# Side-chain substitutions in a minibinder against a Conidiobolus MIR domain protein

The target is a MIR domain-containing protein from the fungus Conidiobolus coronatus, and the sequence here may be just one domain of it. The binding site consists mostly of loops, with a few strand residues and a little helix. Facing it is a 64-residue minibinder of three helices.

Target sequence: MTWQVHPHVGDDHRVHIGSKICLKHLATGKHVRSSNASYPSGSGQQVIYAPANQPEHEDWWQVLGPEHQGNIGDVIRYGNEVRIHHMATSKWLHSHSIKSPSSGQNEVSAYGNEQQSDENDIWIVEKADGGSNNDEWNANDVFILKHKSTGAYLHSHNIQIDIGGLVGNEVTTFDGQREDENNQFGTRFG

Starting binder: LPPLSEAALRRLSERQEAAQREAERQGGDGAIYAFLDSLSAHERQAVGQYRLRQMRRQQRRRQQ

The two are predicted to dock like this:
Amino acid sequence: MTWQVHPHVGDDHRVHIGSKICLKHLATGKHVRSSNASYPSGSGQQVIYAPANQPEHEDWWQVLGPEHQGNIGDVIRYGNEVRIHHMATSKWLHSHSIKSPSSGQNEVSAYGNEQQSDENDIWIVEKADGGSNNDEWNANDVFILKHKSTGAYLHSHNIQIDIGGLVGNEVTTFDGQREDENNQFGTRFG
Amino acid sequence: LPPLSEAALRRLSERQEAAQREAERQGGDGAIYAFLDSLSAHERQAVGQYRLRQMRRQQRRRQQ
Repeated sequence: MTWQVHPHVGDDHRVHIGSKICLKHLATGKHVRSSNASYPSGSGQQVIYAPANQPEHEDWWQVLGPEHQGNIGDVIRYGNEVRIHHMATSKWLHSHSIKSPSSGQNEVSAYGNEQQSDENDIWIVEKADGGSNNDEWNANDVFILKHKSTGAYLHSHNIQIDIGGLVGNEVTTFDGQREDENNQFGTRFG
Repeated sequence: LPPLSEAALRRLSERQEAAQREAERQGGDGAIYAFLDSLSAHERQAVGQYRLRQMRRQQRRRQQ
């Protein structure tokens, strides 16, 4: 990994470019994880799933701007575009139009590397209550991640998947109602 | 339509793996989209189920 982690000290709860975060699915309490195993169907890309109520080593992500945009330490505002880098495997949180066989929703994967990122790695961070553009993204907020290319929302549900013995709730992007409770995430700093 | 043979499913799975490697070489999802679009809905479902079965077979062998 070539990016410095933005340190969080004191009572600064704002999410910055470079922040180390987890992605907690609020309705289930599970954290978005990636592990070094590949989907057998769909894209064949690295698996994303939500197995545990407590974050572990593979649950940490670094928030970055789109390629060549933003500086480490910049405060992120709602409506901004971000990429979400898996710290344990150096791949990007990624989605596309390929459907999961488990739910029929859009597959979410970890894909690429530090030098290889594409438009399907870009997410728009939104405040869950429909808040104002330009509000600062705070760790104590409920937020939504909208996939820029498809307009679908990062989502999880109580459909379990089992990929090579890795068991957890499925994580997808969902093109239904924005207000769906399964689109709502929280975070804390690592 | 009749079920695809195991040999045909193996060949589709090999083609999928080749498309995955090509997508990684080019970047993006283009080669995977192209591969999946070249299949009928029946073929897409069948190769997906075949690959899931092969993964489960491999898991069972490791447990022994």

All structures and outcomes here are computed rather than measured, with each effect resting on how a structure prediction model scores the interface. Every trial makes substitutions in the binder and is compared with the parent sequence, meaning the best design up to that point.

## Trial 1: aspartate 29 to leucine, leucine 36 to aspartate

Predicted binding is weaker, and the model cannot place the variant reliably. In the parent, Asp29 on helix 2 hydrogen bonds to the target's Gln45, His94, His96 and Asn120, while Leu36 rests against target Ile98. A leucine side chain cannot make those bonds, and aspartate is a poor partner for isoleucine, so either mismatch could be responsible.

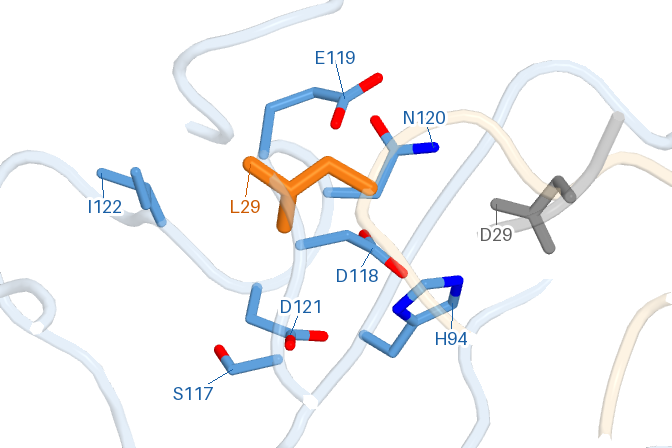
Aspartate 29 to leucine on the parent's pose near target His94, Asp118 and Asn120, with the old side chain gray, the new one orange and target residues blue. In every panel, a dashed line is a polar contact in that particular model; a bond that most other predictions lack is treated as absent in the text.

## Trial 2: glutamine 20 to methionine, glutamine 63 to arginine

The modelled interface improves. On helix 1, Gln20 lies against target Ser43 and Gly44, whereas Met20 keeps only Gly44. Position 63 has no consistent contact in either form.

The gains appear on helix 3, where the binder's Gln45 and Gln49 now hydrogen bond to the backbone of target Pro101 and Leu52 packs against that proline. Meanwhile, binder Gly28 loses its bond to target Asp118, and binder Met55 leaves target Gly164. A small resettling may explain the benefit, though neither substitution can be credited alone. Both carry forward.

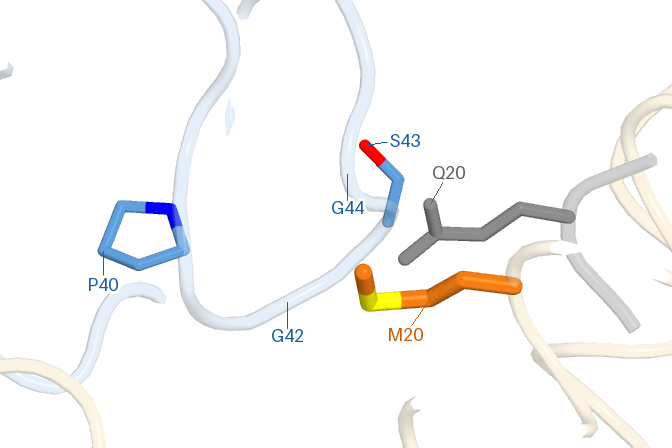
Glutamine 20 to methionine, beside target Gly42, Ser43 and Gly44.

## Trial 3: methionine 20 to leucine, glycine 48 to tyrosine

This pair is predicted to be strongly deleterious, leaving no dependable binding geometry. The parent's Met20 lies on target Gly44, and Gly48 on helix 3 only grazes target Ser41 and Pro101. Branched leucine may fit the loop less well than flexible methionine, or the tyrosine ring may crowd a close approach.

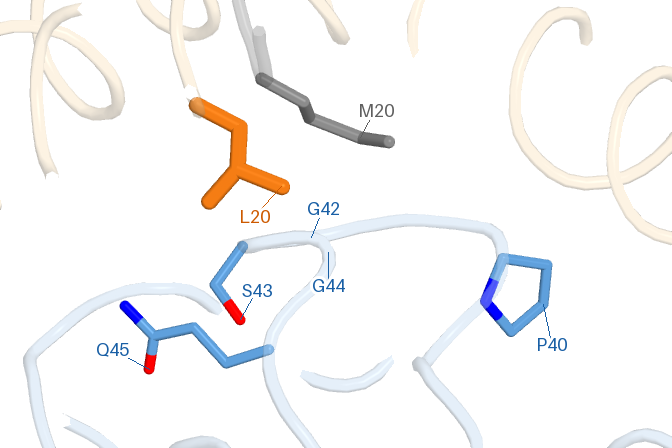
Methionine 20 to leucine, with target Ser43, Gly44 and Gln45.

## Trial 4: aspartate 29 to asparagine, leucine 52 to serine

By the score, the variant is far inferior, and its placement is uncertain. Asparagine keeps the shape of Asp29 but loses the charge and turns an acceptor into a donor, which could upset the bonds around target His94 and His96. Ser52 also gives up the nonpolar bulk that leucine sets against target Pro40 and Pro101. Relieving any repulsion between Asp29 and nearby target Asp118 evidently does not rescue the pair.

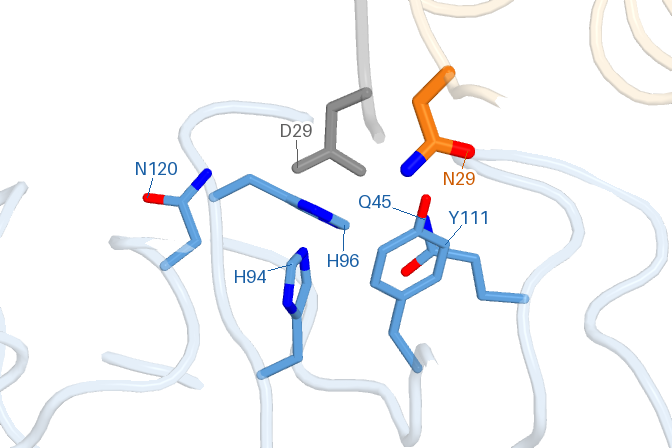
Aspartate 29 to asparagine, among target Gln45, His94, His96 and Asn120.

## Trial 5: arginine 51 to glycine, glutamine 59 to histidine

The modelled interface deteriorates sharply, with no trustworthy arrangement remaining. In the parent, Arg51 both packs on target Pro40 and hydrogen bonds to its backbone, while Gln59 bonds to target Asp162 and lies against Gly164. Glycine removes the arginine side chain and tends to destabilize helices, making it the likelier culprit, although histidine may contribute.

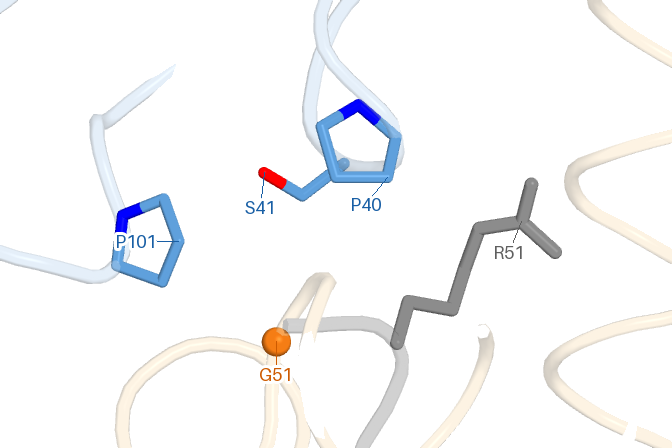
Arginine 51 to glycine on the parent's pose, near target Pro40, Ser41 and Pro101.

## Trial 6: glycine 48 to tyrosine, glutamine 59 to arginine

Here predicted binding is weaker. Tyr48 packs against target Pro40, Ser41 and Pro101, and Arg59 trades the bond to target Asp162 for one to the Gly164 backbone. Binder Leu36 also reaches target Gly42. However, the binder's Gln45 and Gln49 lose their bonds to Pro101, and its Tyr33 comes off target His96.

The ring can therefore be accommodated, but perhaps only by displacing useful neighbours. That would fit the losses in both trials containing Tyr48.

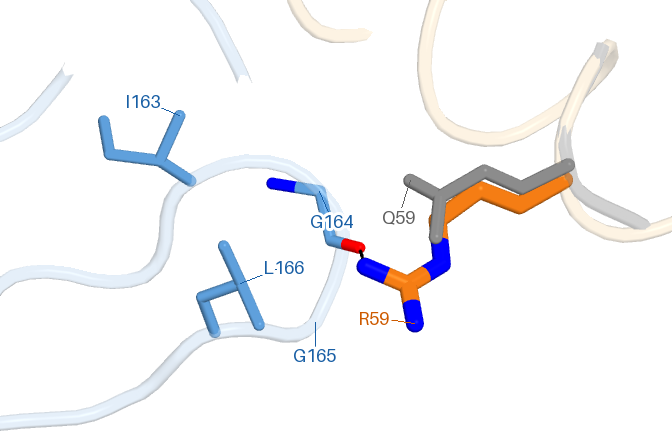
Glutamine 59 to arginine, with the parent laid onto the new pose beside target Ile163, Gly164 and Gly165.

## Trial 7: glutamine 16 to lysine, glycine 28 to tryptophan

Predicted binding is much weaker, and the model finds no convincing pose. The parent's Gln16 hydrogen bonds to the backbone of target Gly42. Gly28, in the loop before helix 2, bonds through its own backbone to target Tyr111. Tryptophan could obstruct that approach or strain a turn suited to glycine, while lysine alters the reach and chemistry at position 16.

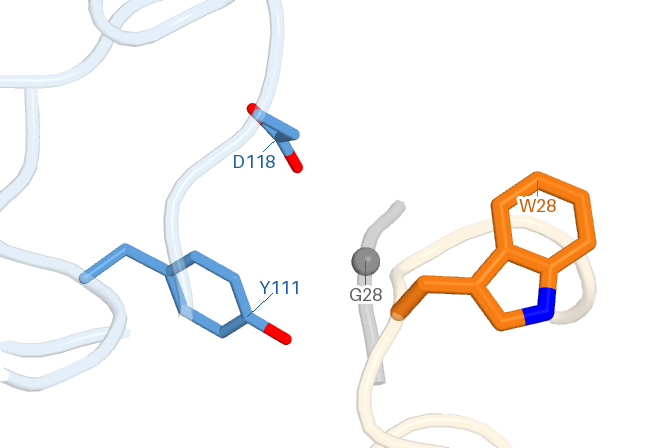
Glycine 28 to tryptophan on the parent's pose, next to target Tyr111 and Asp118.

## Trial 8: leucine 52 to alanine, glutamine 59 to methionine

The result is inferior by the score. Ala52 still touches target Pro40 but no longer Pro101, and Met59 loses the bond to target Asp162 and only brushes Gly164. The binder shifts, gaining backbone bonds from its Glu24 and Gly28 to target Gln116 and Asp118 respectively, while its Gln45 and Gln49 release Pro101. The looser hold of helix 3 probably outweighs those gains.

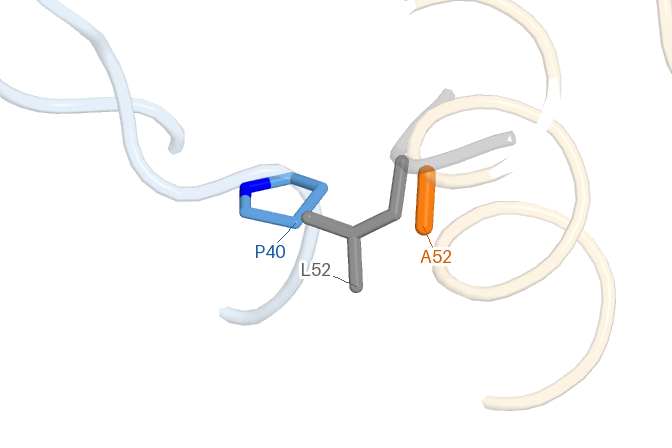
Leucine 52 to alanine, with the parent laid onto the new pose near target Pro40.

## Trial 9: glycine 27 to phenylalanine, leucine 52 to methionine

With these substitutions, predicted binding is much stronger. Where loop residue Gly27 hardly meets the target, Phe27 spreads across target Tyr111, Gly112, Gln116, Ser117 and Asp118. Met52 retains leucine's contacts with target Pro40 and Pro101 and adds Ser41 and Ile163.

Both appear to cover previously unused surface, one with a flat ring and the other with a flexible nonpolar chain. Their shares cannot be separated here, and both enter the parent sequence.

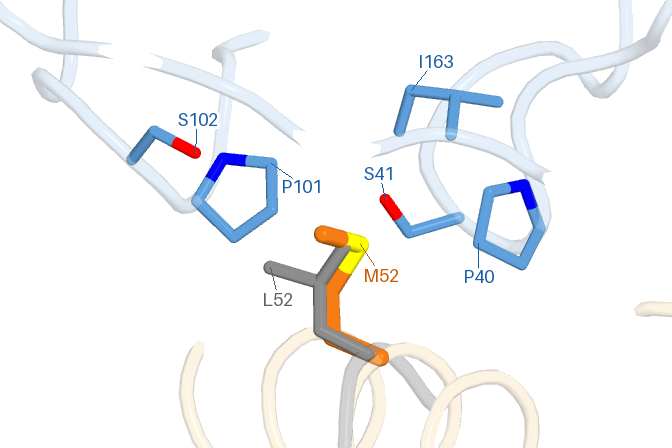
Leucine 52 to methionine, among target Pro40, Ser41, Pro101 and Ile163.

## Trial 10: tyrosine 33 to glutamate, arginine 53 to glutamine

A large deterioration of the modelled interface follows, and the binder's position becomes unreliable. The parent's Tyr33 packs on target His96 and Ile98 and bonds to the Ser97 backbone, while Arg53 has no persistent target contact. Losing the ring is one possible cause, but the pair also makes the binder more negative and could disturb its own fold.

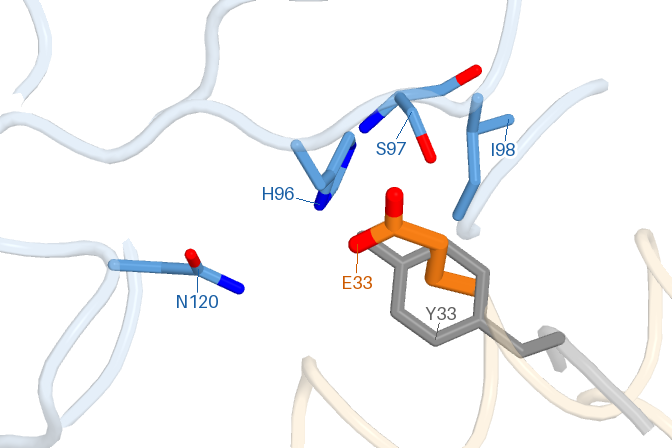
Tyrosine 33 to glutamate on the parent's pose, facing target His96, Ser97 and Ile98.

## Trial 11: glutamate 24 to aspartate, phenylalanine 27 to methionine

These substitutions are predicted to be deleterious. Position 24 makes no lasting target contact before or after. Met27, however, keeps only target Gln116 from the broad patch that phenylalanine covers. This suggests that the ring's shape matters beyond hydrophobicity, although aspartate's lower helix propensity could also play a part.

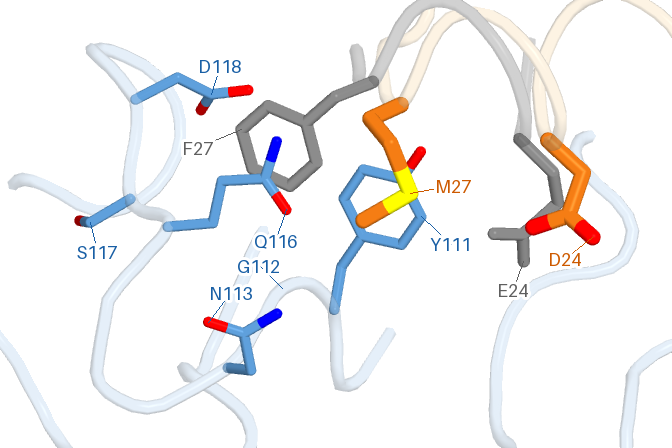
Phenylalanine 27 to methionine and glutamate 24 to aspartate, with target Tyr111, Gln116 and Asp118.

## Trial 12: isoleucine 32 to valine, methionine 55 to threonine

The variant scores as far inferior and has no well-defined placement. In the parent, Ile32 sits between target Ser43 and Ile98, and Met55 spans target Pro40 and Ile163. Both replacements are smaller, so they may leave gaps, and threonine also brings a hydroxyl to a nonpolar patch.

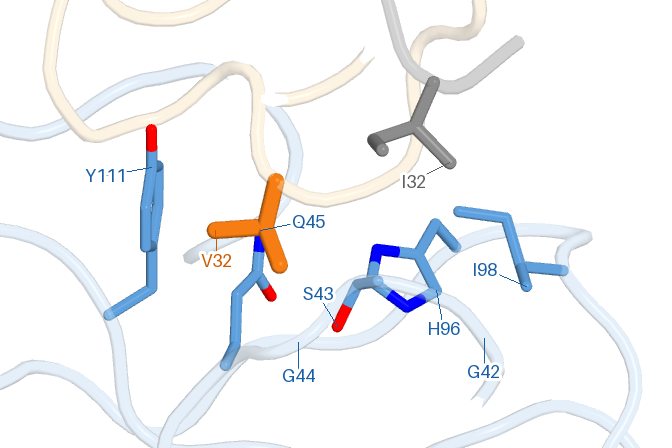
Isoleucine 32 to valine on the parent's pose, near target Ser43, His96 and Ile98.

## Trial 13: isoleucine 32 to threonine, arginine 51 to lysine

Binding is predicted to be far weaker, with no credible pose. Threonine offers less nonpolar surface to target Ser43 and Ile98. Lysine preserves the charge of Arg51 but lacks the flat guanidinium group that probably suits target Pro40 and its backbone. Either loss could account for the result.

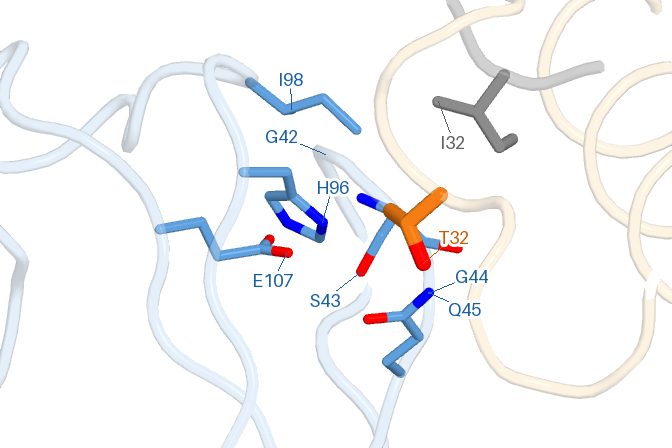
Isoleucine 32 to threonine on the parent's pose, with target Ser43, Gln45 and Ile98.

## Trial 14: arginine 51 to methionine, methionine 55 to leucine

The modelled interface deteriorates severely, and the binder cannot be positioned with confidence. Both original residues press on target Pro40. Methionine could mimic arginine's aliphatic stem but not its hydrogen bond, and leucine may lack the reach to span target Pro40 and Ile163. Every replacement of Arg51 accompanies a large loss, though always alongside another substitution.

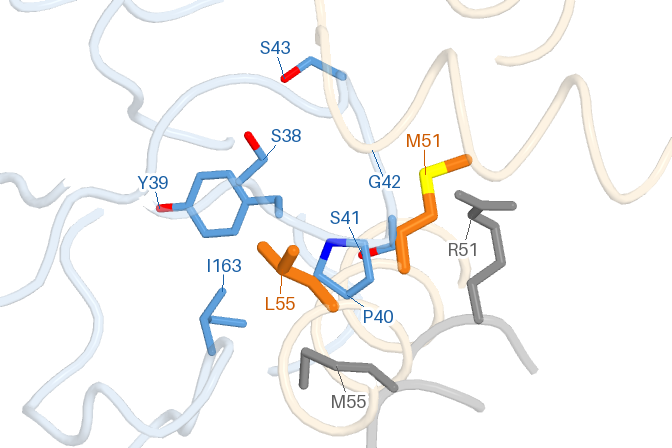
Methionine 55 to leucine and arginine 51 to methionine on the parent's pose, around target Pro40 and Ile163.

## Trial 15: tyrosine 33 to glutamate, valine 47 to leucine

This combination is predicted to be beneficial. Glu33 keeps contact with target Ile98 but gives up His96 and the Ser97 bond. Binder Leu36 gains target Gly42, while binder Ile32 loses Ile98. Position 47 on helix 3 has no stable target contact either way.

The contacts do not explain the gain, though leucine may stabilize the helix better than valine. Since Glu33 is tolerated here, the loss in trial 10 probably involves Gln53, alone or in combination. Glu33 and Leu47 join the parent sequence.

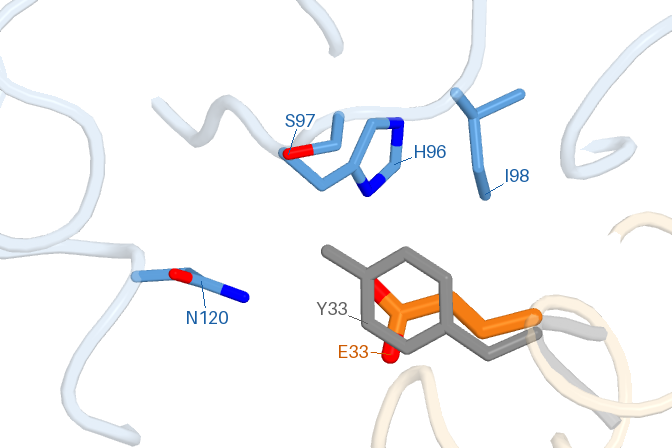
Tyrosine 33 to glutamate, beside target His96, Ser97 and Ile98.

## Trial 16: glycine 28 to tyrosine, leucine 36 to serine

Predicted binding becomes much weaker, and the pose is unresolved. As in trial 7, a large ring replaces the glycine whose backbone bonds to target Tyr111, possibly crowding the turn. Serine also removes the bulk that Leu36 places against target Gly42 and Ile98.

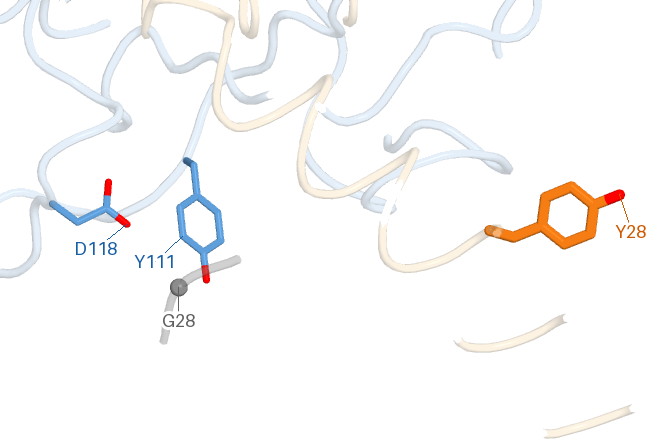
Glycine 28 to tyrosine on the parent's pose, near target Tyr111 and Asp118.

## The resulting design

The best design comes from trial 15 and carries Met20, Phe27, Glu33, Leu47, Met52 and Arg63. Its interface is confidently modelled, and its predicted binding is much stronger than the starting binder's.

Final binder: LPPLSEAALRRLSERQEAAMREAERQFGDGAIEAFLDSLSAHERQALGQYRMRQMRRQQRRRRQ

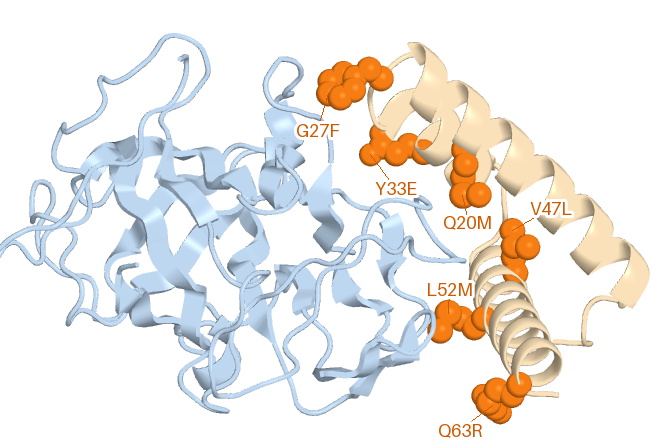
The whole final complex, with the target pale blue, the binder pale orange and side chains that differ from the start as orange spheres.

## What this target wants from a binder

The predictions favor an aromatic ring at binder position 27, covering the target's Tyr111 and Gln116 to Asp118. Beside it they favor glycine at 28 and aspartate at 29, bonded to target Gln45, His94, His96 and Asn120. Ile32 and Leu36 supply nonpolar bulk against target Gly42, Ser43 and Ile98, while position 33 can do without a ring. Gln16 and Met20 follow the target loop around Gly42 and Ser43.

On helix 3, the preference is for Arg51 bonded to the target's Pro40 backbone, flexible methionines at 52 and 55 across target Pro40 and Ile163, and glutamines at 49 and 59 facing target Pro101 and Gly164.

The predictions disfavor rings at 28 or 48, smaller or polar residues at 32, 36, 52 and 55, and replacing Asp29 or Arg51, even conservatively. Because the substitutions all come in pairs, each single-position preference remains an inference.